Client: The target is a nucleic acid-binding protein from Verrucomicrobiae.

Target sequence: MNFVLDSSLALAFVLEDEAAPATDQILDTLGQGARALVPALWRWEVANVLVLAERRKRISSAAAHRHLAHLKSLPIEVDETALEEAWSATHLLAHKHKLTSYDAAYLEMAIRHGLALGSLDVELRSAAKVEQVPLLPAKLARQ

Starting nanobody, the first parent, numbered straight along the chain: QVQLQESGGGLVQPGGSLRLSCAASGTTSSRLVMGWYRQAPGKERELVASIYYRGSTEYAESVEGRFTISRDNVKNTLYLQMNSLKPEDTAMYYCRDEFRRSWGQGTQVTVSS

In silico complex, binder last:
């Protein structure tokens, strides 16, 4: 059961203060052999969030390095075709849903591959619902 | 529901060997990233070895070349082979499921002449 993985969900796998039972269950699917699919920009997004978390003293330097190593080890594949859609399907989705092109890239991949979208971002999830893209987790925790 | 249980510790003379085991249940995330840690009296718990999803490993400098981490995904069991043991290796040893942040209860390793 493969899925598209955005940076918000990926960071919940490693940041302790974002851990939740629903995101832990998604980790179990990866342990069972599922693969996550990402655009190339995902690596920069994850790295940037961890740099900022370190600067804000939310995590230590050692923790940031470890989180990157753990995420790098996961069964994650880059979809090279996502770049080709940046100025076509992705641009149109960004316009339609008032998303950044970066967020729309994840939605475009989920649509094109017929996969669920793994995201905790409320605006991206709302656009996915309009496009009838299944979501992981299916519902967000209220708190 | 994640359960980790270490075994295989004991008393051994310097230069001896031990093999630690960690049985994992209640999750399949133990196939992702697992680690062995140790804590000597009066010291902080420190990472000893890690094993990653595709089988790559990392070791603390103090144990590299002497310890080997391995995993059997069929048995859901993590191992630590400890060779050429030194008194400095005396500690309580713990396994950890890194993504679930779960710890086992620990197994004592004592190296004394």
């Amino acid at each position: 059961m493969n899925f598209v993985l955005d940076s918000s969900l990926a960071l919940a796998f490693v940041l302790e203060d974002e851990a939740a039972p629903a995101t832990d269950q998604i980790l179990d699917t990866l342990g069972q052999g599922a693969r996550a699919l990402v655009p190339a920009l995902w690596r920069w997004e994850v790295a940037n969030v961890l740099v900022l978390a370190e600067r804000r003293k939310r995590i230590s330097s050692a923790a940031a390095h470890r989180h990157l190593a753990h995420l790098k080890s996961l069964p994650i594949e880059v979809d090279e075709t996502a770049l080709e859609e940046a100025w076509s399907a992705t641009h149109l989705l960004a316009h339609k849903h008032k998303l950044t092109s970066y967020d729309a890239a994840y939605l475009e991949m989920a649509i094109r591959h017929g996969l669920a979208l793994g995201s905790l971002d409320v605006e991206l999830r709302s656009a996915a619902k309009v496009e009838q893209v299944p979501l992981l987790p299916a519902k967000l925790a209220r708190q | 529901q994640v359960q980790l249980q270490e075994s295989g510790g004991g008393l051994v003379q310097p230069g001896g060997s031990l093999r630690l085991s960690c049985a994992a249940s209640g999750t399949t995330s133990s196939r992702l990233v697992m680690g062995w840690y140790r804590q000597a009296p009066g010291k902080e718990r420190e990472l000893v070895a890690s094993i990653y999803y595709r089988g790559s490993t990392e070791y603390a400098e103090s144990v590299e070349g002497r310890f080997t981490i391995s995993r059997d995904n069929v048995k859901n069991t993590l191992y630590l082979q400890m060779n050429s043991l030194k008194p400095e290796d005396t500690a309580m040893y713990y396994c950890r499921d890194e993504f679930r942040r779960s710890w086992g209860q620990g197994t004592q390793v004592t190296v004394s002449s």

All structures and binding effects here are computed, and only experiments could confirm them.

Predict the consequence for target engagement of three edits together: R to L at position 31, R to Y at position 54 and F to L at position 99.

Consultant: Probably no real change in engagement, so the parent stays. In CDR3, the binder's F99 sits among the target's F13, V14, L27, H70 and L74; L99 keeps F13, L27 and L74. In CDR2, R54 lies near the target's R35, like charge facing like, whereas Y54 hydrogen-bonds to R35 and reaches P75. In CDR1, R31 loses only a slight contact, while hydrogen bonding to the target's D28 passes from T28 to S29. These gains and losses may roughly cancel.

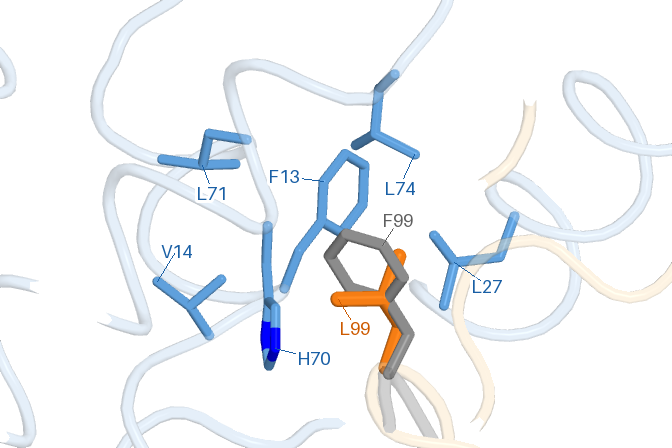
F to L at position 99, old side chain gray and new one orange, with the target's F13, V14, L27, H70, L71 and L74 in blue. These views use one predicted model apiece and draw its polar contacts as dashes; some don't hold up in repeat predictions, and the text doesn't count them.

Client: How do T to R at position 28, F to Y at position 99 and R to K at position 100 alter the interaction with the target?

Consultant: The interaction is predicted to be greatly diminished, and the parent stays. Its T28 hydrogen-bonds to the backbone of the target's D28, F99 fills a mostly greasy pocket, and R100 forms salt bridges with D24 and D28. The mutant has no dependable modelled placement, so its new contacts can't be read. K100 keeps the positive charge, so charge alone doesn't rescue this combination. One possible factor is the polar hydroxyl that Y99 brings to the pocket, but the three edits can't be separated.

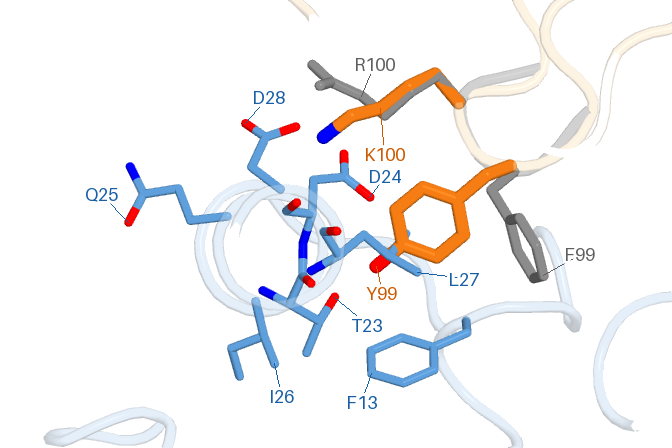
F to Y at position 99 and R to K at position 100, laid onto the earlier design's pose, near the target's F13, D24, L27 and D28.

Client: I only have budget for variants that improve binding. Does S to A at position 29 with R to Y at position 54 qualify?

Consultant: It doesn't; predicted binding is about flat, and the parent stays. In CDR1, S29 has only a faint contact with the target's D28, and A29 touches L27 and D28 just as lightly. Y54 again hydrogen-bonds to the target's R35 and rests on P75. Replacing a positive charge near R35 with a neutral ring probably eases repulsion, yet no overall gain appears.

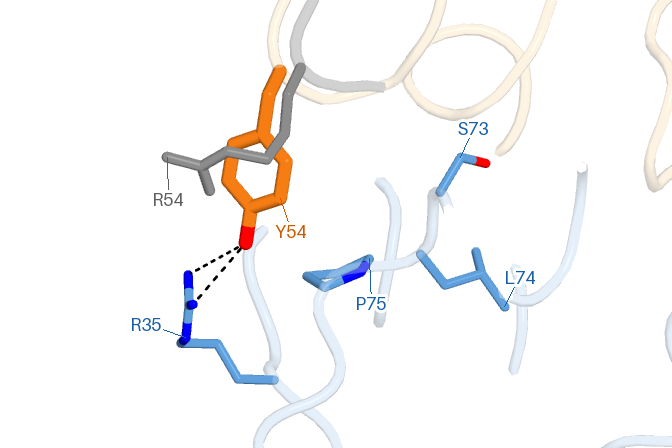
R to Y at position 54, near the target's R35, S73, L74 and P75.

Client: With S to M at position 29 and Y to N at position 53, does the binder attach better than before?

Consultant: No, it is expected to attach far less well, and the parent stays. In CDR2, the parent's Y53 lies against the target's P75. N53 is smaller, polar and without a ring, so it probably suits that proline less. M29 puts a longer, greasy side chain near the acidic D28. The modelled complex is unreliable, and the two effects remain entangled.

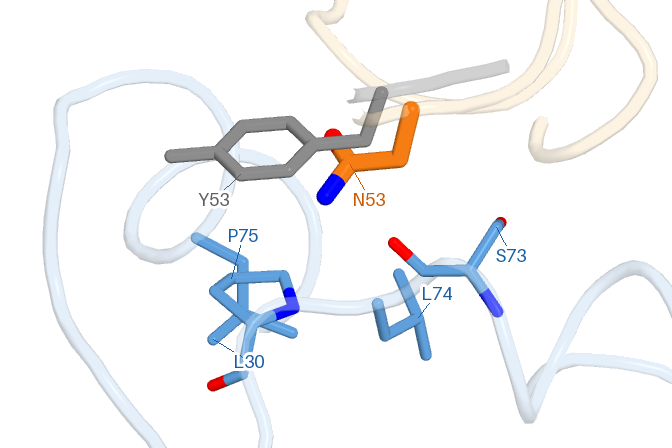
Y to N at position 53, laid onto the earlier design's pose, near the target's L30, S73, L74 and P75.

Client: Are R to L at position 31 and R to Y at position 54, without any change at 99, favourable for binding?

Consultant: Neutral, by prediction: about level with the parent, which stays. Y54 rests on the target's P75 but this time shows no hydrogen bond to R35. L31 has no steady contact, and S29 again takes over from T28 at D28. Set beside the first mutant, this one isolates F99L: on this background, changing F99 to L makes no clear difference, so the pocket seems to accept either side chain.

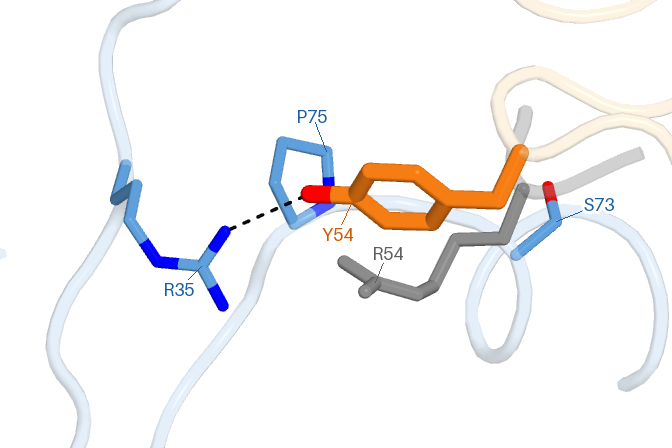
R to Y at position 54, near the target's R35, S73 and P75.

Client: Predict the consequence of changing three CDR2 neighbours: Y to F at position 52, Y to D at position 53 and R to I at position 54.

Consultant: Probably much weaker engagement; the parent stays. Y52 touches the target's S73 and Y53 covers P75. F52 loses only a hydroxyl, while D53 swaps a ring for a small negative charge, a poor match for proline. I54 removes the like charge near R35 but can't offer it a hydrogen bond. D53 looks the likeliest culprit, though nothing isolates it, and the mutant's pose is uncertain.

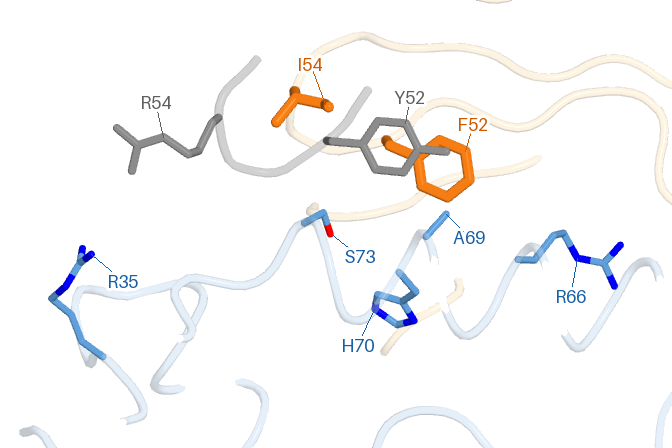
Y to F at position 52 and R to I at position 54, near the target's R35, R66, A69, H70 and S73.

Client: How do T to S at position 27, T to R at position 28 and S to D at position 29 alter the interaction?

Consultant: It is predicted to be greatly diminished, and the parent stays. All three positions are in CDR1, beside the target's D28. The parent's T27 and T28 both hydrogen-bond there, and T28 also touches G31 and Q32. D29 sets a negative charge near D28, so repulsion is a plausible cause. R28 could in principle attract D28, but no trustworthy placement shows it doing so.

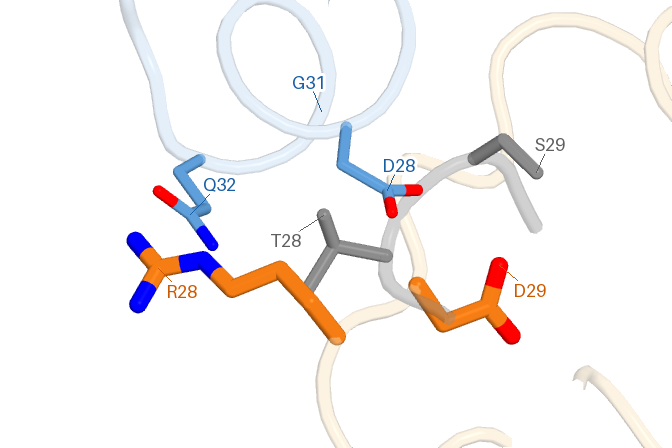
T to R at position 28 and S to D at position 29, laid onto the earlier design's pose, near the target's D28, G31 and Q32.

Client: Does R to S at position 31 with F to W at position 99 qualify as an improvement?

Consultant: It doesn't; predicted binding falls sharply, and the parent stays. R31 makes only light contact with the target's G31 and Q32, so its loss seems the smaller matter. W99 is aromatic like F99 but bulkier, and may not fit between the target's F13, V14, L27, H70 and L74. That remains an inference, since the model gives no firm pose.

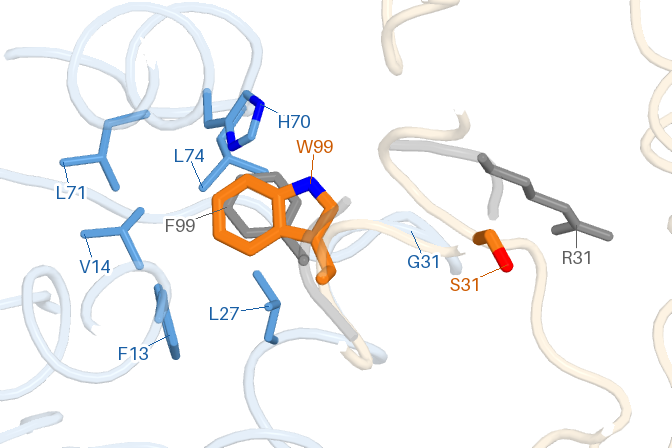
F to W at position 99 and R to S at position 31, near the target's F13, V14, L27, G31, H70 and L74.

Client: After Y to F at position 52 and R to M at position 100, does the binder attach better?

Consultant: No, the prediction is far poorer attachment, and the parent stays. In CDR3, R100 forms salt bridges with the target's D24 and D28. M100 is uncharged and can't replace them, which probably matters more than the hydroxyl lost at position 52, near S73. The pair was changed together, so that ranking is only a guess.

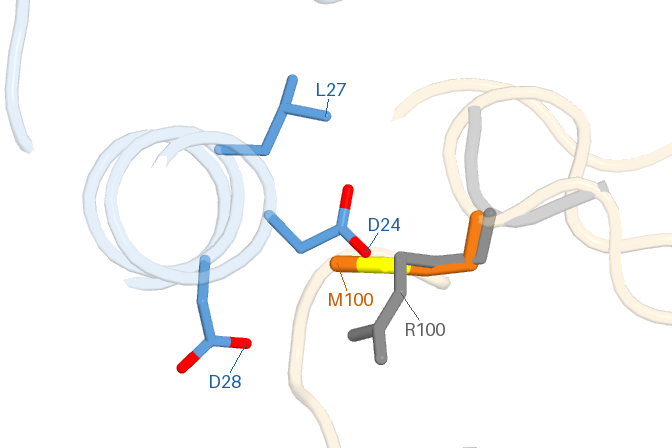
R to M at position 100, near the target's D24, L27 and D28.

Client: Is R to S at position 31 with F to I at position 99 a favourable change?

Consultant: Unfavourable, and by a large predicted margin; the parent stays. I99 is greasy and about the size of leucine, yet this mutant has no reliable pose, whereas those with L99 did. Isoleucine's branching close to the backbone may suit the pocket less. S31 came along too, however, and the contacts don't settle the cause.

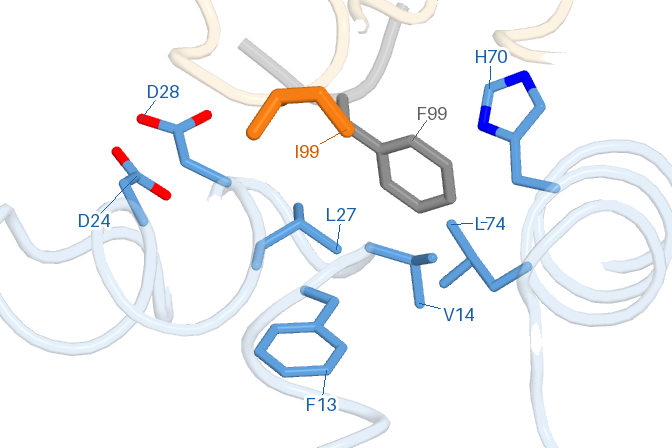
F to I at position 99, near the target's F13, V14, D24, L27, D28, H70 and L74.

Client: Predict the consequence of L to G at position 32, Y to G at position 53 and F to Y at position 99.

Consultant: Probably far weaker engagement; the parent stays. In CDR1, L32 nestles against the target's L27, L30, G31 and L74, and Y53 covers P75. Glycine has no side chain to fill either place, so lost greasy contact is the likely reason. Y99 adds a polar group in the pocket, and its share can't be told apart.

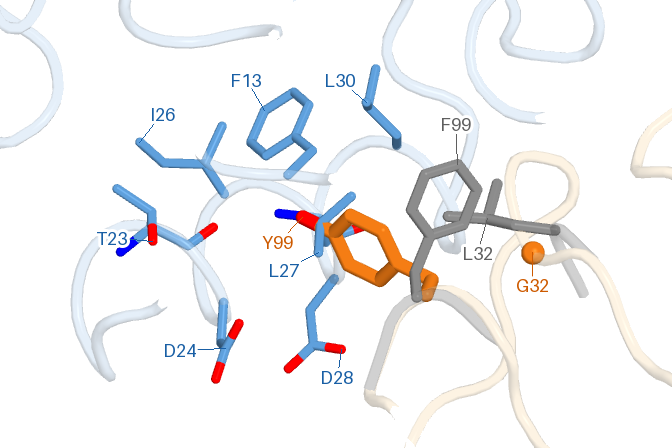
F to Y at position 99 and L to G at position 32, laid onto the earlier design's pose, near the target's F13, D24, L27, D28 and L30.

Client: How do R to L at position 31, R to Y at position 54 and R to K at position 101 together alter the interaction?

Consultant: The interaction is predicted to be enhanced, and this mutant becomes the parent. In CDR3, R101 lies against the target's E16. K101 keeps that contact and hydrogen-bonds to the backbone of A12, L15 and E18. The first two edits alone came out level, so R101K probably supplies the gain on this background. Y54 makes only light contact here, and S29 again replaces T28 at D28.

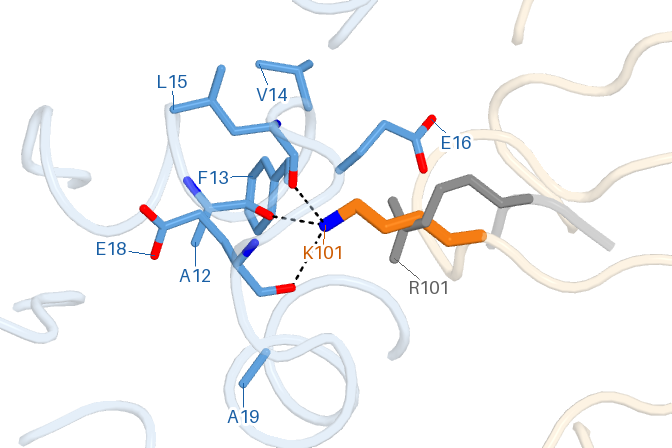
R to K at position 101, near the target's A12, F13, V14, L15, E16, E18 and A19.

Client: On this new parent, does Y to S at position 52 with R to L at position 96 qualify?

Consultant: It doesn't; predicted binding drops heavily, and the parent stays. Y52 touches the target's H70 and S73, a surface the small S52 would cover poorly. R96, in CDR3, forms a salt bridge with E16 that an uncharged leucine can't make. Either loss could hurt, and the uncertain pose doesn't apportion blame.

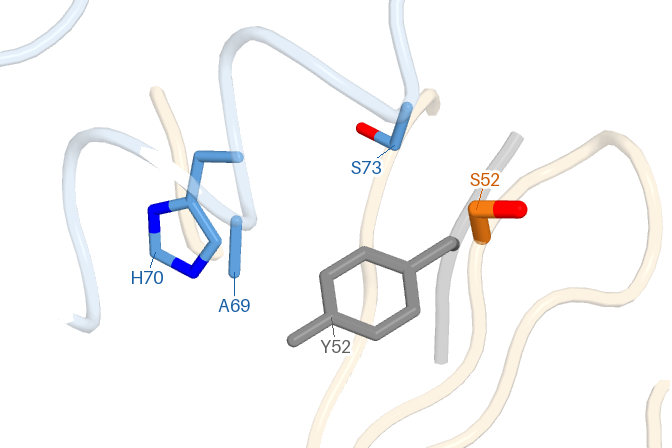
Y to S at position 52, near the target's A69, H70 and S73.

Client: With Y to L at position 53 and R to V at position 100, does the binder attach better?

Consultant: No, far less well by prediction, and the parent stays. L53 is greasy but lacks the ring that lies on the target's P75. V100 gives up the salt bridge with D28 and is shorter than the arginine that also touches L27. Losing the charge pair is the plainer explanation, though the edits were not tested apart.

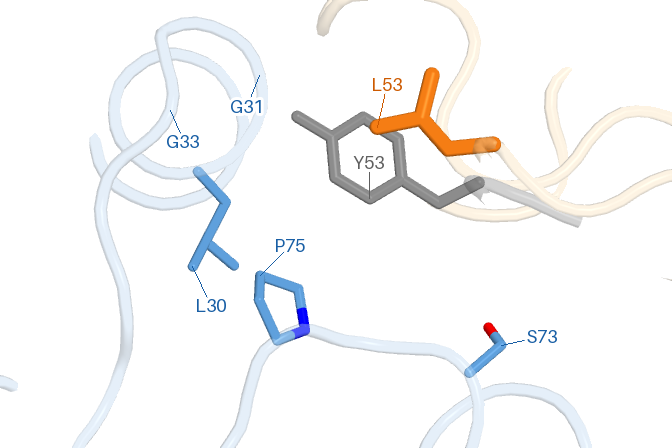
Y to L at position 53, laid onto the earlier design's pose, near the target's L30, G31, G33, S73 and P75.

Client: Is S to G at position 29 with F to L at position 99 favourable?

Consultant: Yes, favourable by prediction, and this mutant becomes the parent. G29 gives up the hydrogen bond to the target's D28 and keeps only light contact with G31 and Q32. Meanwhile T28 hydrogen-bonds to Q32, and Y54 settles on P75. L99 holds F13, L27 and L74 but loses V14 and H70. The contacts don't clearly explain the gain, and neither edit can claim it alone.

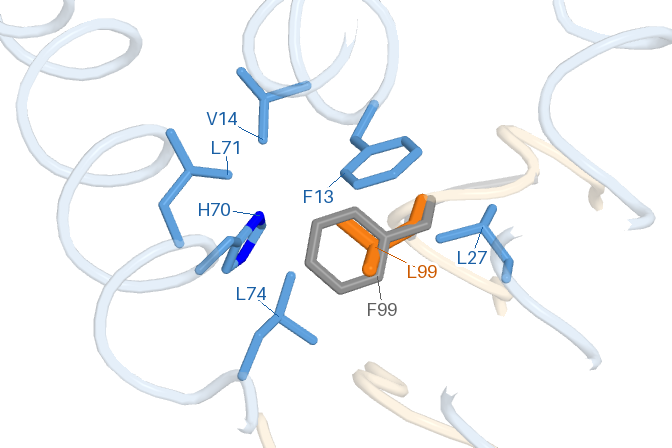
F to L at position 99, near the target's F13, V14, L27, H70, L71 and L74.

Client: On this parent, predict the consequence of G to T at position 29, R to D at position 100 and K to V at position 101.

Consultant: Probably much weaker engagement; the parent stays. R100 pairs with the target's D28 and touches D24 and L27, so D100 would set negative against negative. V101 can't make the side-chain hydrogen bonds that K101 gives to the backbone of A12 and L15. The charge reversal is a likely cause, but not an isolated one.

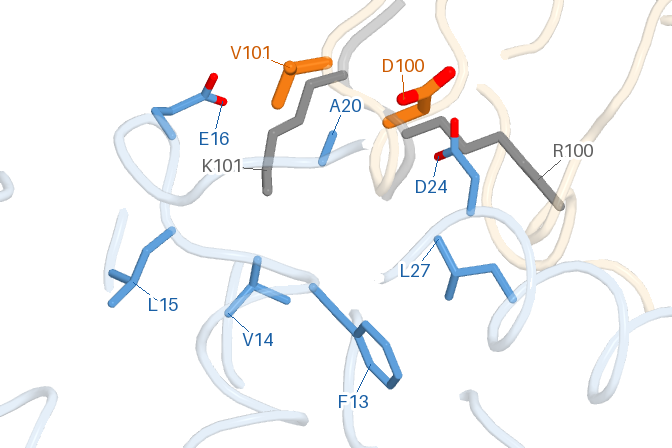
K to V at position 101 and R to D at position 100, laid onto the earlier design's pose, near the target's F13, V14, L15, E16, D24 and L27.

Client: How do T to K at position 27, Y to N at position 52 and R to W at position 100 alter the interaction?

Consultant: The interaction is predicted to be greatly diminished, and the parent stays. W100 is large but uncharged, so it can't keep the salt bridge with the target's D28. N52 is a smaller partner for S73 than tyrosine. K27 brings a positive charge near D28, which evidently doesn't compensate. The lost salt bridge is the simplest inference, with the other edits still in play.

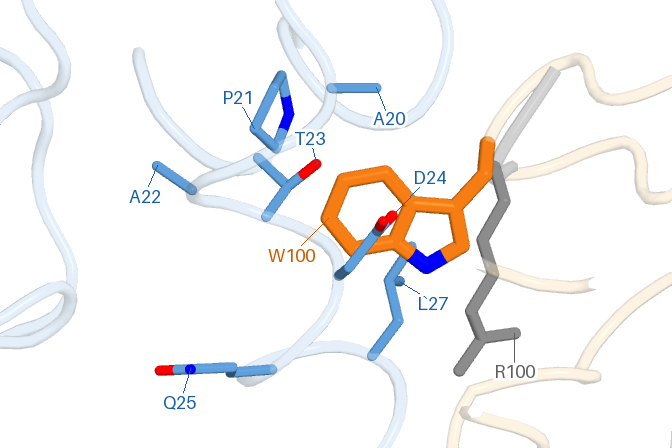
R to W at position 100, laid onto the earlier design's pose, near the target's A20, P21, T23, D24, Q25 and L27.

Client: Which design is best overall?

Consultant: The last parent, carrying R31L, R54Y, R101K, S29G and F99L. It is predicted to bind far better than the starting nanobody.

Final sequence: QVQLQESGGGLVQPGGSLRLSCAASGTTGSLLVMGWYRQAPGKERELVASIYYYGSTEYAESVEGRFTISRDNVKNTLYLQMNSLKPEDTAMYYCRDELRKSWGQGTQVTVSS

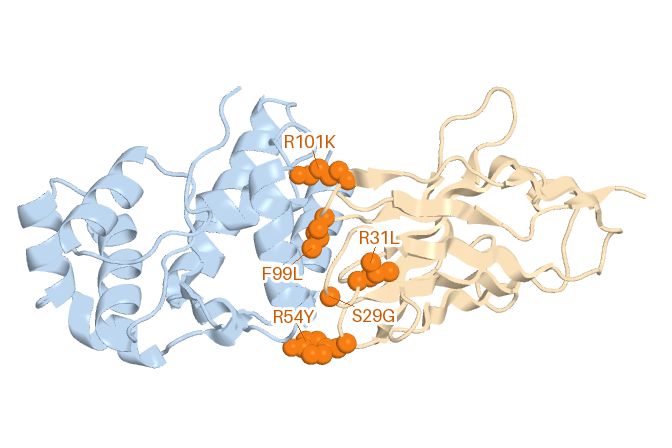
The whole final complex, target pale blue and binder pale orange, with the side chains that differ from the start as orange spheres.

Client: What does this target want from a binder?

Consultant: The predictions favor a greasy centre ringed by well-placed charges. At position 99, leucine or phenylalanine serves the pocket around the target's F13, L27 and L74; mutants with Y, W or I there all fare badly, though always with other edits. L32 supports the same greasy patch.

Keep arginine at 100, facing D24 and D28: every mutant that replaces it, even with lysine, does much worse, again never alone. Keep R96 for E16. Lysine at 101 is the best-supported gain, reaching backbone around A12 and L15.

In CDR2, keep tyrosine at 52 and 53, beside S73 and P75; every replacement tried comes in a losing combination. Tyrosine at 54 is well tolerated and avoids like charge near R35.

In CDR1, small residues suit position 29: alanine is neutral and glycine appears in the best design, while M, D and T appear only in losing mixtures. Leave T27 and T28 alone, since arginine at 28 fails in both mixtures that carry it. Leucine at 31 is tolerated. Above all, avoid negative charge facing D24 and D28, and avoid trimming the side chains that cover the greasy patch and P75.